Designing a minibinder against a PepSY domain-containing protein

The target is a PepSY domain-containing protein from Roseobacteraceae, possibly just one domain of it.

Target sequence: MSKLLLSTAAVLMLAAPAFAEDMKCNVPDQTTWMSQEDLTTMYVEQGYEVKNIKIDEGCYEIYGIDANGERVEIYVDPVTGIPVDAMSEESSDS

The binder is a helical miniprotein of 88 residues, with this starting sequence: SEPLSEEEIEEEIEEVNKRIEEVLELIEEIEKHLKVSKKIEKLFSLIRSVARHKKERIKEQPNEQAFQNAHAALRKHMAILRRIKRRN

A model of the two together, with the target as the first chain:
Amino acid sequence: MSKLLLSTAAVLMLAAPAFAEDMKCNVPDQTTWMSQEDLTTMYVEQGYEVKNIKIDEGCYEIYGIDANGERVEIYVDPVTGIPVDAMSEESSDS
Amino acid sequence: SEPLSEEEIEEEIEEVNKRIEEVLELIEEIEKHLKVSKKIEKLFSLIRSVARHKKERIKEQPNEQAFQNAHAALRKHMAILRRIKRRN
Repeated sequence: MSKLLLSTAAVLMLAAPAFAEDMKCNVPDQTTWMSQEDLTTMYVEQGYEVKNIKIDEGCYEIYGIDANGERVEIYVDPVTGIPVDAMSEESSDS
Repeated sequence: SEPLSEEEIEEEIEEVNKRIEEVLELIEEIEKHLKVSKKIEKLFSLIRSVARHKKERIKEQPNEQAFQNAHAALRKHMAILRRIKRRN
């Protein structure tokens, strides 16, 4: 069936990939970022214990404990407050 | 650098509230028509939390920075939700 016809489009060799893959988040205008206080509040509401928040690779990075009691390090888009892995399309699982 | 008039502030608050309602309505529409994963359910809960917080923030400090912050987040939330709807 035609489910694998995508392979040819993925090889588009435009130079753009060389610049985009250096950082997890590309949101340089920090005036649009939510505050770390607000981010902490929202994640605590979701059941996290937030130990620290750092900025790394253009993202917020949350260090803490999840609702299951496990240690986590989460890269978060600082504008949306959403984990970057939740924003990517994980179509490989389907 | 001119401060917003009271009328402009009211208009901006109403615009942000309209965007928030659009986000929340799209979440509800997706939940009605699709079976979403637990990962996506958590994402929706987080988006709702952010929207609630932006609504409170613009009431507390109705200034250009707060409006710009709210619009930027809500615009990206809509894009994420539209992508989820298309994939399912």

The site on the target is formed mainly by two stretches of helix and loop, Thr31 to Gln46 and Asp77 to Met87, which mix nonpolar side chains with acidic ones. The binder meets them with its second and third helices. All structures and outcomes here are computed, so they are plausible estimates rather than measurements. Each trial is compared with the best design so far, called the parent sequence.

Trial 1. What does L43T do in the binder's second helix? Prediction: The design ranks higher and becomes the parent sequence. Leu43 rests against target Ile82, whereas the smaller, more polar threonine only grazes Ile82 and Ala86. These lighter contacts do not readily explain the gain.

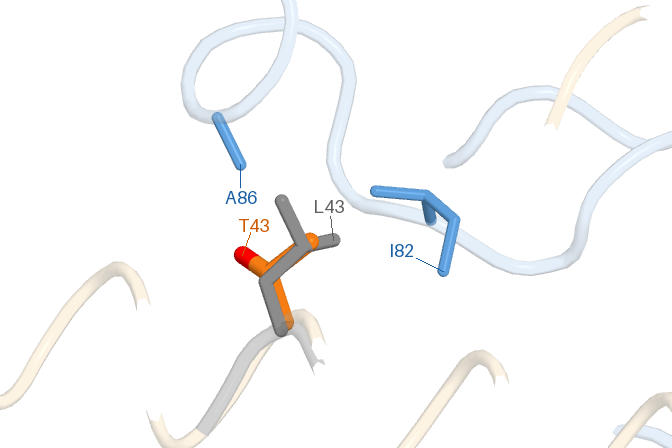
L43T beside target Ile82 and Ala86, with the old side chain gray, the new one orange and target residues blue. Dashes in these pictures mark polar contacts in a single prediction; the text counts only contacts that most of the models share.

Trial 2. How does the binder fare with K76Y+R86L in its third helix? Prediction: The modelled interaction gets much weaker. Tyrosine preserves the packing of Lys76 against target Val79 and Thr80 but cannot replace its salt bridge to Asp77, and binder Gln68 leaves target Thr32. Since position 86 has no stable contact either way, the lost charge pair is a likely contributor.

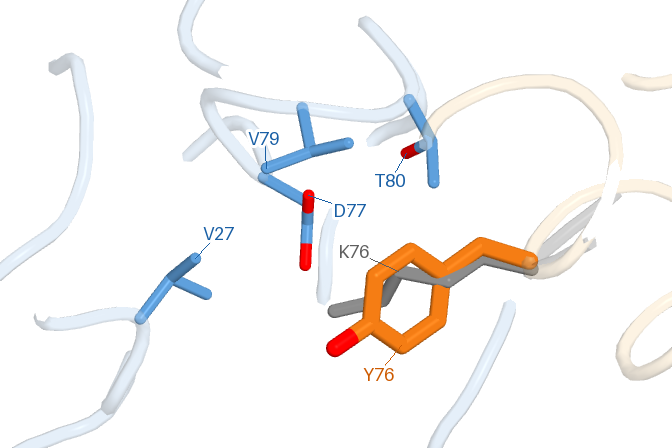
K76Y among target Val27, Asp77, Val79 and Thr80.

Trial 3. What follows from S49D+R57W+A73P+R86K, spread over both contacting helices? Prediction: The design ranks far lower. Asp49 hydrogen-bonds to target Gln46 but puts a negative charge beside Glu45, the serine's former partner. Trp57 gives up a salt bridge to target Asp38. Pro73 still meets target Val79, though proline can distort a helix, and position 86 remains unengaged. Several of these changes could share the blame.

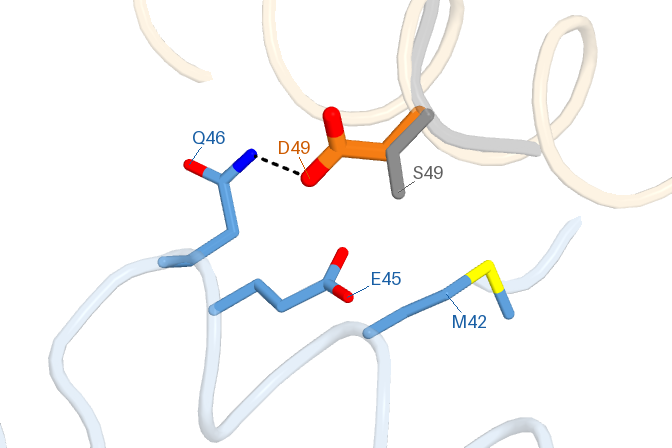
S49D with target Met42, Glu45 and Gln46.

Trial 4. What is the effect of N69E+R87S in the third helix? Prediction: Computed affinity is higher, and both mutations enter the parent sequence. Glu69 settles against target Thr32, which the asparagine only brushes, and binder His53 gains contact with target Asp38. Ser87 forfeits a salt bridge to target Glu89. The new packing may outweigh that loss, but neither mutation is tested alone.

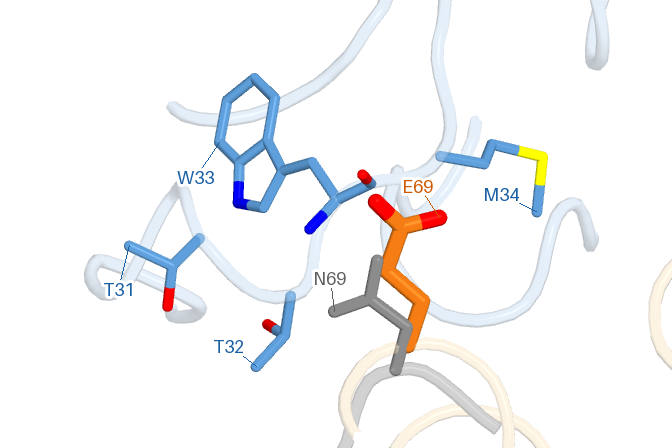
N69E beside target Thr31, Thr32, Trp33 and Met34.

Trial 5. How does the interface respond to L46F+I47Y+E69L+I80M? Prediction: The design ranks far lower, with no reliable placement on the target. In the parent sequence, Leu46, Ile47 and Ile80 all touch target Ile82, while Glu69 meets Thr32. Two aromatic rings might overcrowd the cluster around Ile82, though there are no dependable new contacts to confirm this.

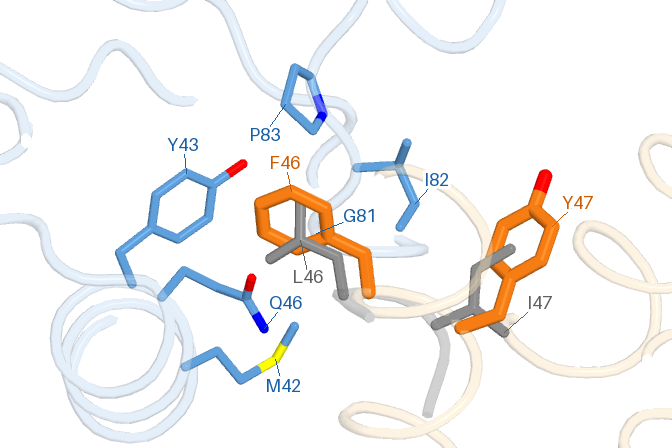
L46F+I47Y near target Met42, Tyr43, Gln46, Ile82 and Pro83.

Trial 6. What happens with K39Y+K42W+R52K+R83V? Prediction: The set is expected to impair binding severely, and the binder's position becomes uncertain. Beforehand, Lys39 lies against target Asp85 and Ala86, Arg52 pairs with Glu45, and Lys42 and Arg83 skim Tyr48 and Met87, respectively. Removing three positive charges may reduce attraction to this acidic target, but the cause is unresolved.

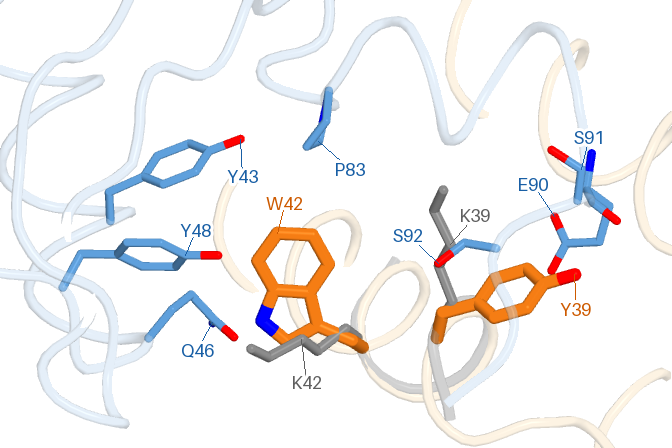
K39Y+K42W, laid onto the earlier design's pose, near target Tyr43, Gln46, Tyr48 and Glu90.

Trial 7. Does R52L+E69Q alter the ranking? Prediction: It stays about level, so the parent sequence is retained. In the second helix, Leu52 loses the salt bridge to target Glu45. In the third, Gln69 keeps contact with target Thr32 and adds hydrogen bonds to the backbone of Thr31 and Trp33. The effects may cancel, or both may be small.

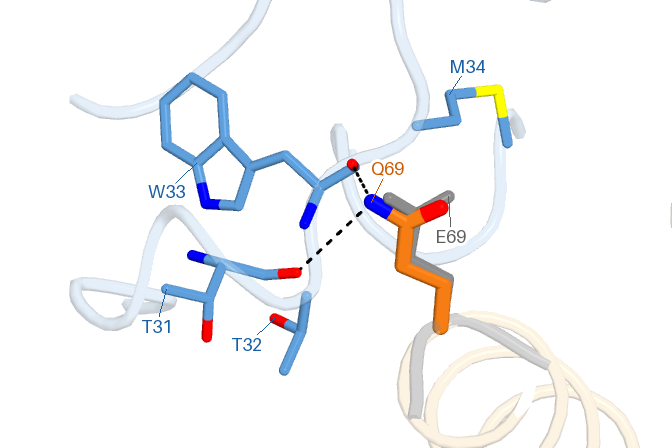
E69Q alongside target Thr31, Thr32 and Trp33.

Trial 8. What comes of the neighboring mutations Q68N+E69N? Prediction: Modelled affinity is much lower. The shorter Asn68 loses a light contact with target Thr31. Asn69, the starting residue, touches target Thr32 and hydrogen-bonds to the backbone of Thr32 and Trp33. These modest changes do not account for so large a drop.

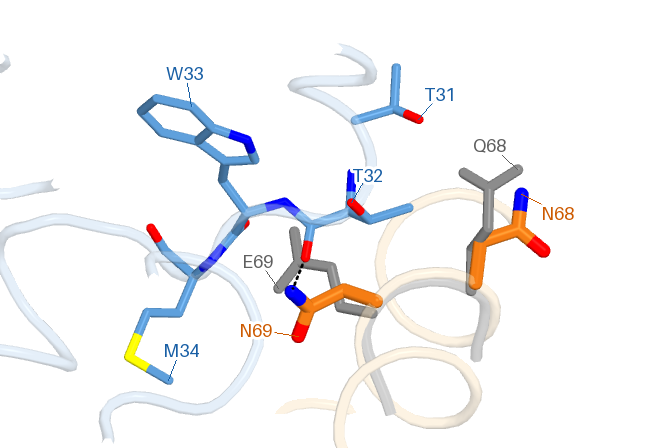
Q68N+E69N facing target Thr31, Thr32, Trp33 and Met34.

Trial 9. What does L46Q do on its own? Prediction: The modelled interaction gets weaker. From the second helix, binder Leu46 nestles among target Tyr43, Gln46, Ile82 and Pro83. Glutamine retains Pro83 and hydrogen-bonds to target Gln46, but loses Tyr43 and Ile82. A polar bond apparently cannot repay the loss of nonpolar packing here.

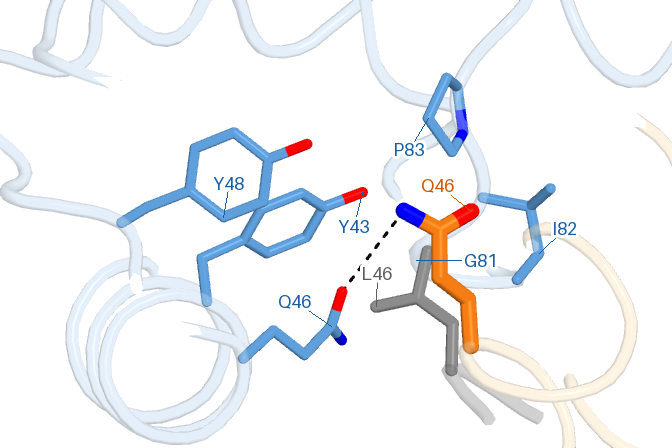
Binder L46Q among target Tyr43, Gln46, Ile82 and Pro83.

Trial 10. How does Q65L+R83M, at opposite ends of the third helix, compare? Prediction: Expected affinity is essentially unchanged, and neither mutation is kept. Leu65 exchanges a hydrogen bond to the backbone of target Thr31 for packing against that residue. Met83 sits more fully against target Met87 than arginine does. Extra nonpolar contact at these edges seems to offer little net benefit.

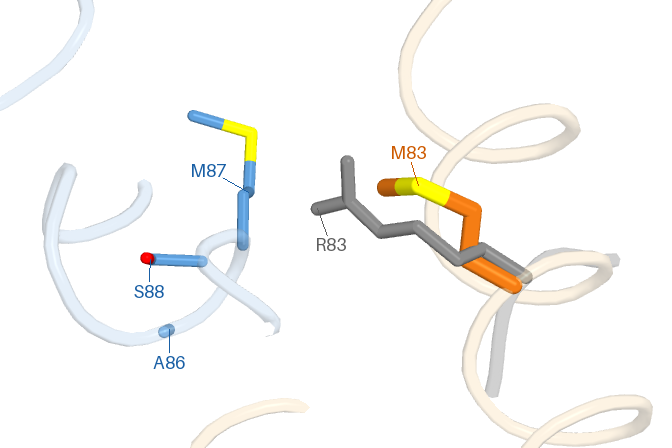
R83M next to target Ala86, Met87 and Ser88.

Trial 11. Where does K39R+E69Q leave the design? Prediction: It ranks about even with the parent sequence, which stays. Arg39 leaves target Asp85 and Ala86 to form a salt bridge with Glu89, while Gln69 again bonds to the backbone of Thr31 and Trp33. Together with trial 7, this suggests that glutamine and glutamate serve similarly at position 69.

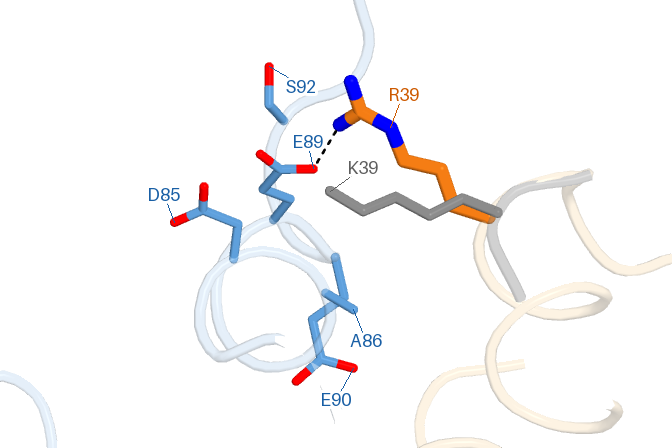
K39R near target Asp85, Ala86 and Glu89.

Trial 12. What is the result of K76L alone? Prediction: The mutation is expected to impair binding. Like tyrosine in trial 2, leucine maintains contact with target Val79 and Thr80 but loses the salt bridge to Asp77. Binder His53 also shifts its hydrogen bond from target Asp38 to Glu45. Both trials suggest that the lysine's charge matters beyond the packing its chain supplies.

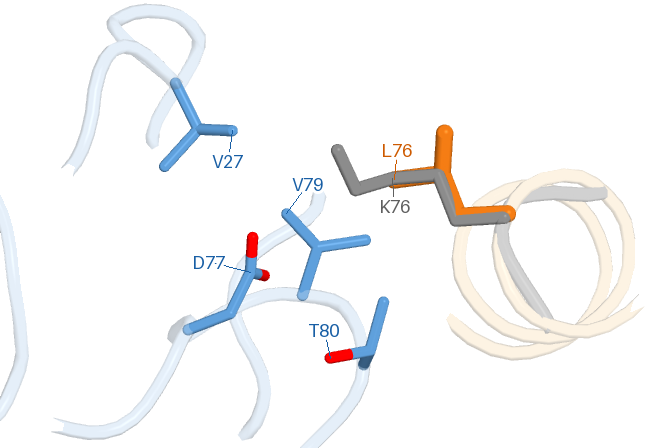
K76L with target Val27, Asp77, Val79 and Thr80.

Trial 13. What happens under I40R+S45L+S49N+H53W, all in the second helix? Prediction: Computed affinity is far lower. Replacing the two serines removes their hydrogen bonds to target Gln46 and Glu45. Trp53 spreads over target Thr41, Met42 and Glu45 but loses the histidine's bond to Asp38, and Arg40 scarcely reaches Glu89. Binder Leu46 also parts from target Pro83, so the bulkier side chains may disturb how the helix sits.

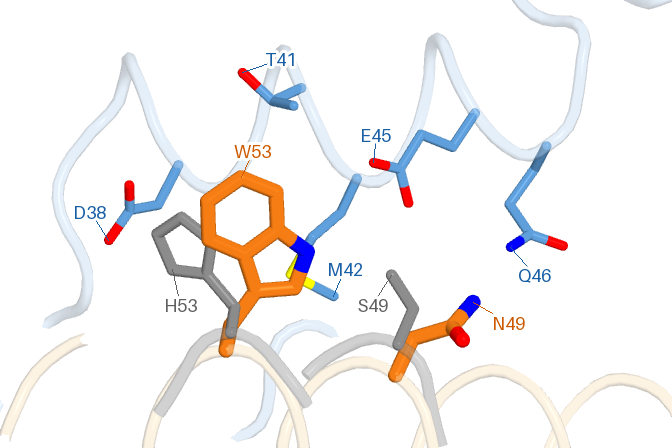
S49N+H53W opposite target Asp38, Thr41, Met42, Glu45 and Gln46.

Trial 14. How does A73M in the third helix fare? Prediction: It ranks lower. Ala73 lightly touches target Val79 and Thr80, while methionine makes fuller contact with Val79. The contacts alone do not explain the decline, though a small residue may let the helix lie more comfortably against this loop.

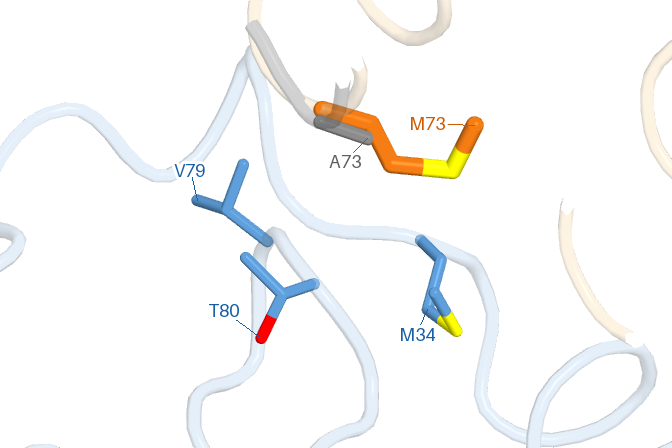
A73M beside target Met34, Val79 and Thr80.

Trial 15. What does E21D+H53L+Q68I+I80L bring? Prediction: The modelled interaction gets stronger, and all four mutations join the parent sequence. Leu53 gives up the hydrogen bond to target Asp38 but packs against Asp38, Met42 and now Thr41. Ile68 rests on target Thr32, Leu80 keeps Met87 while leaving Ile82, and Asp21 in the first helix makes no lasting contact. Binder Leu46 also gains target Met42. A better nonpolar fit is plausible, although no single mutation can be credited.

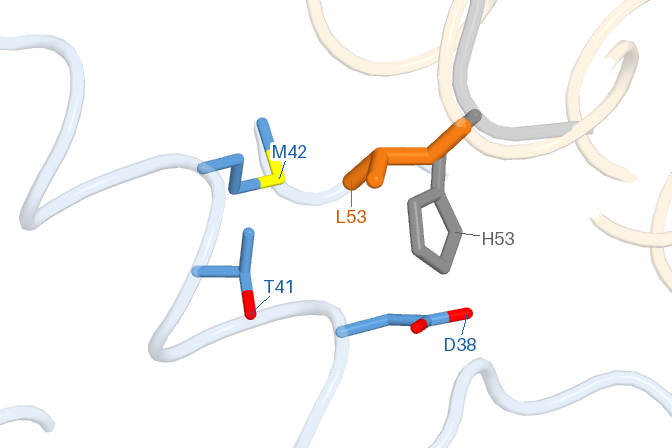
H53L with target Asp38, Thr41 and Met42.

Trial 16. How does K39N+K54V+I68Q+A72H affect the design? Prediction: It ranks much lower. Asn39 loses the salt bridge that lysine now makes with target Asp85, and Val54 loses faint contacts with Met34 and Asp38. Binder positions 68 and 72 both leave target Thr32, with His72 meeting Val79 instead. These losses probably outweigh a regained salt bridge between binder Arg57 and target Asp38.

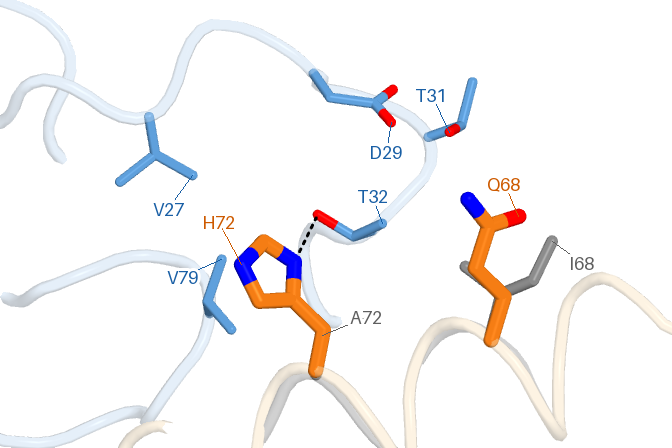
I68Q+A72H near target Val27, Thr31, Thr32 and Val79.

Trial 17. What does I30L do in the first helix? Prediction: Modelled affinity is about the same, and the parent sequence stands. Neither residue holds a contact with the target, which fits a neutral exchange of similar side chains. A hydrogen bond appears between binder Lys42 and target Tyr48 without evident benefit.

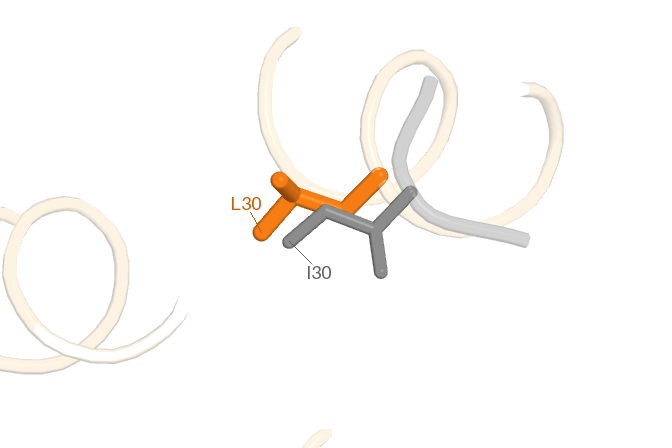
I30L, with no target residue close enough to be drawn.

The best design overall comes from trial 15. It carries E21D+L43T+H53L+Q68I+N69E+I80L+R87S, ranks far higher than the start and has a confidently predicted interface.

Final sequence: SEPLSEEEIEEEIEEVNKRIDEVLELIEEIEKHLKVSKKIEKTFSLIRSVARLKKERIKEQPNEQAFIEAHAALRKHMALLRRIKRSN

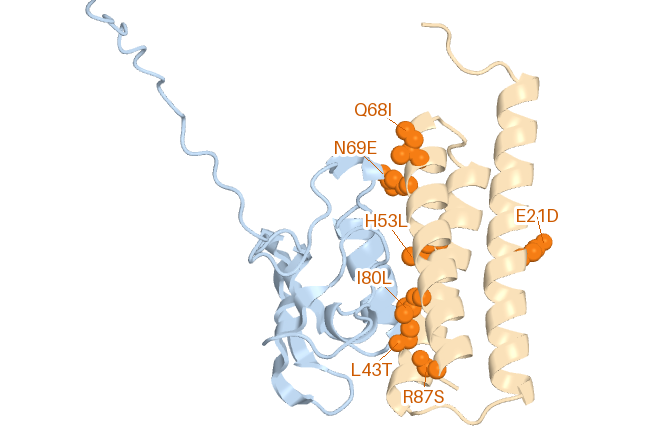
The final complex, with the target pale blue, the binder pale orange and side chains that differ from the start as orange spheres.

What does this target want from a binder? The predictions favor a nonpolar center on the second helix, with Leu46 against target Met42, Tyr43, Ile82 and Pro83, Val50 against Met34 and Met42, and Leu53 against Thr41 and Met42. Threonine is preferred to leucine at binder position 43. On the third helix, they favor a positive Lys76 opposite target Asp77 and a small Ala73 beside Val79. The best design also places Ile68 and Ala72 on target Thr32, His77 on Thr80 and Leu80 on Met87. Its Lys39, Ser45 and Ser49 make polar contacts with target Asp85, Gln46 and Glu45, respectively. The evidence is clearest for binder positions 43, 46, 73 and 76, each of which is mutated alone.

The predictions disfavor polar glutamine at binder position 46, loss of the charge at 76 and added bulk at 73. Combined mutations suggest, less firmly, avoiding an acidic residue beside target Glu45, proline within the third helix and large aromatic side chains along the binding face.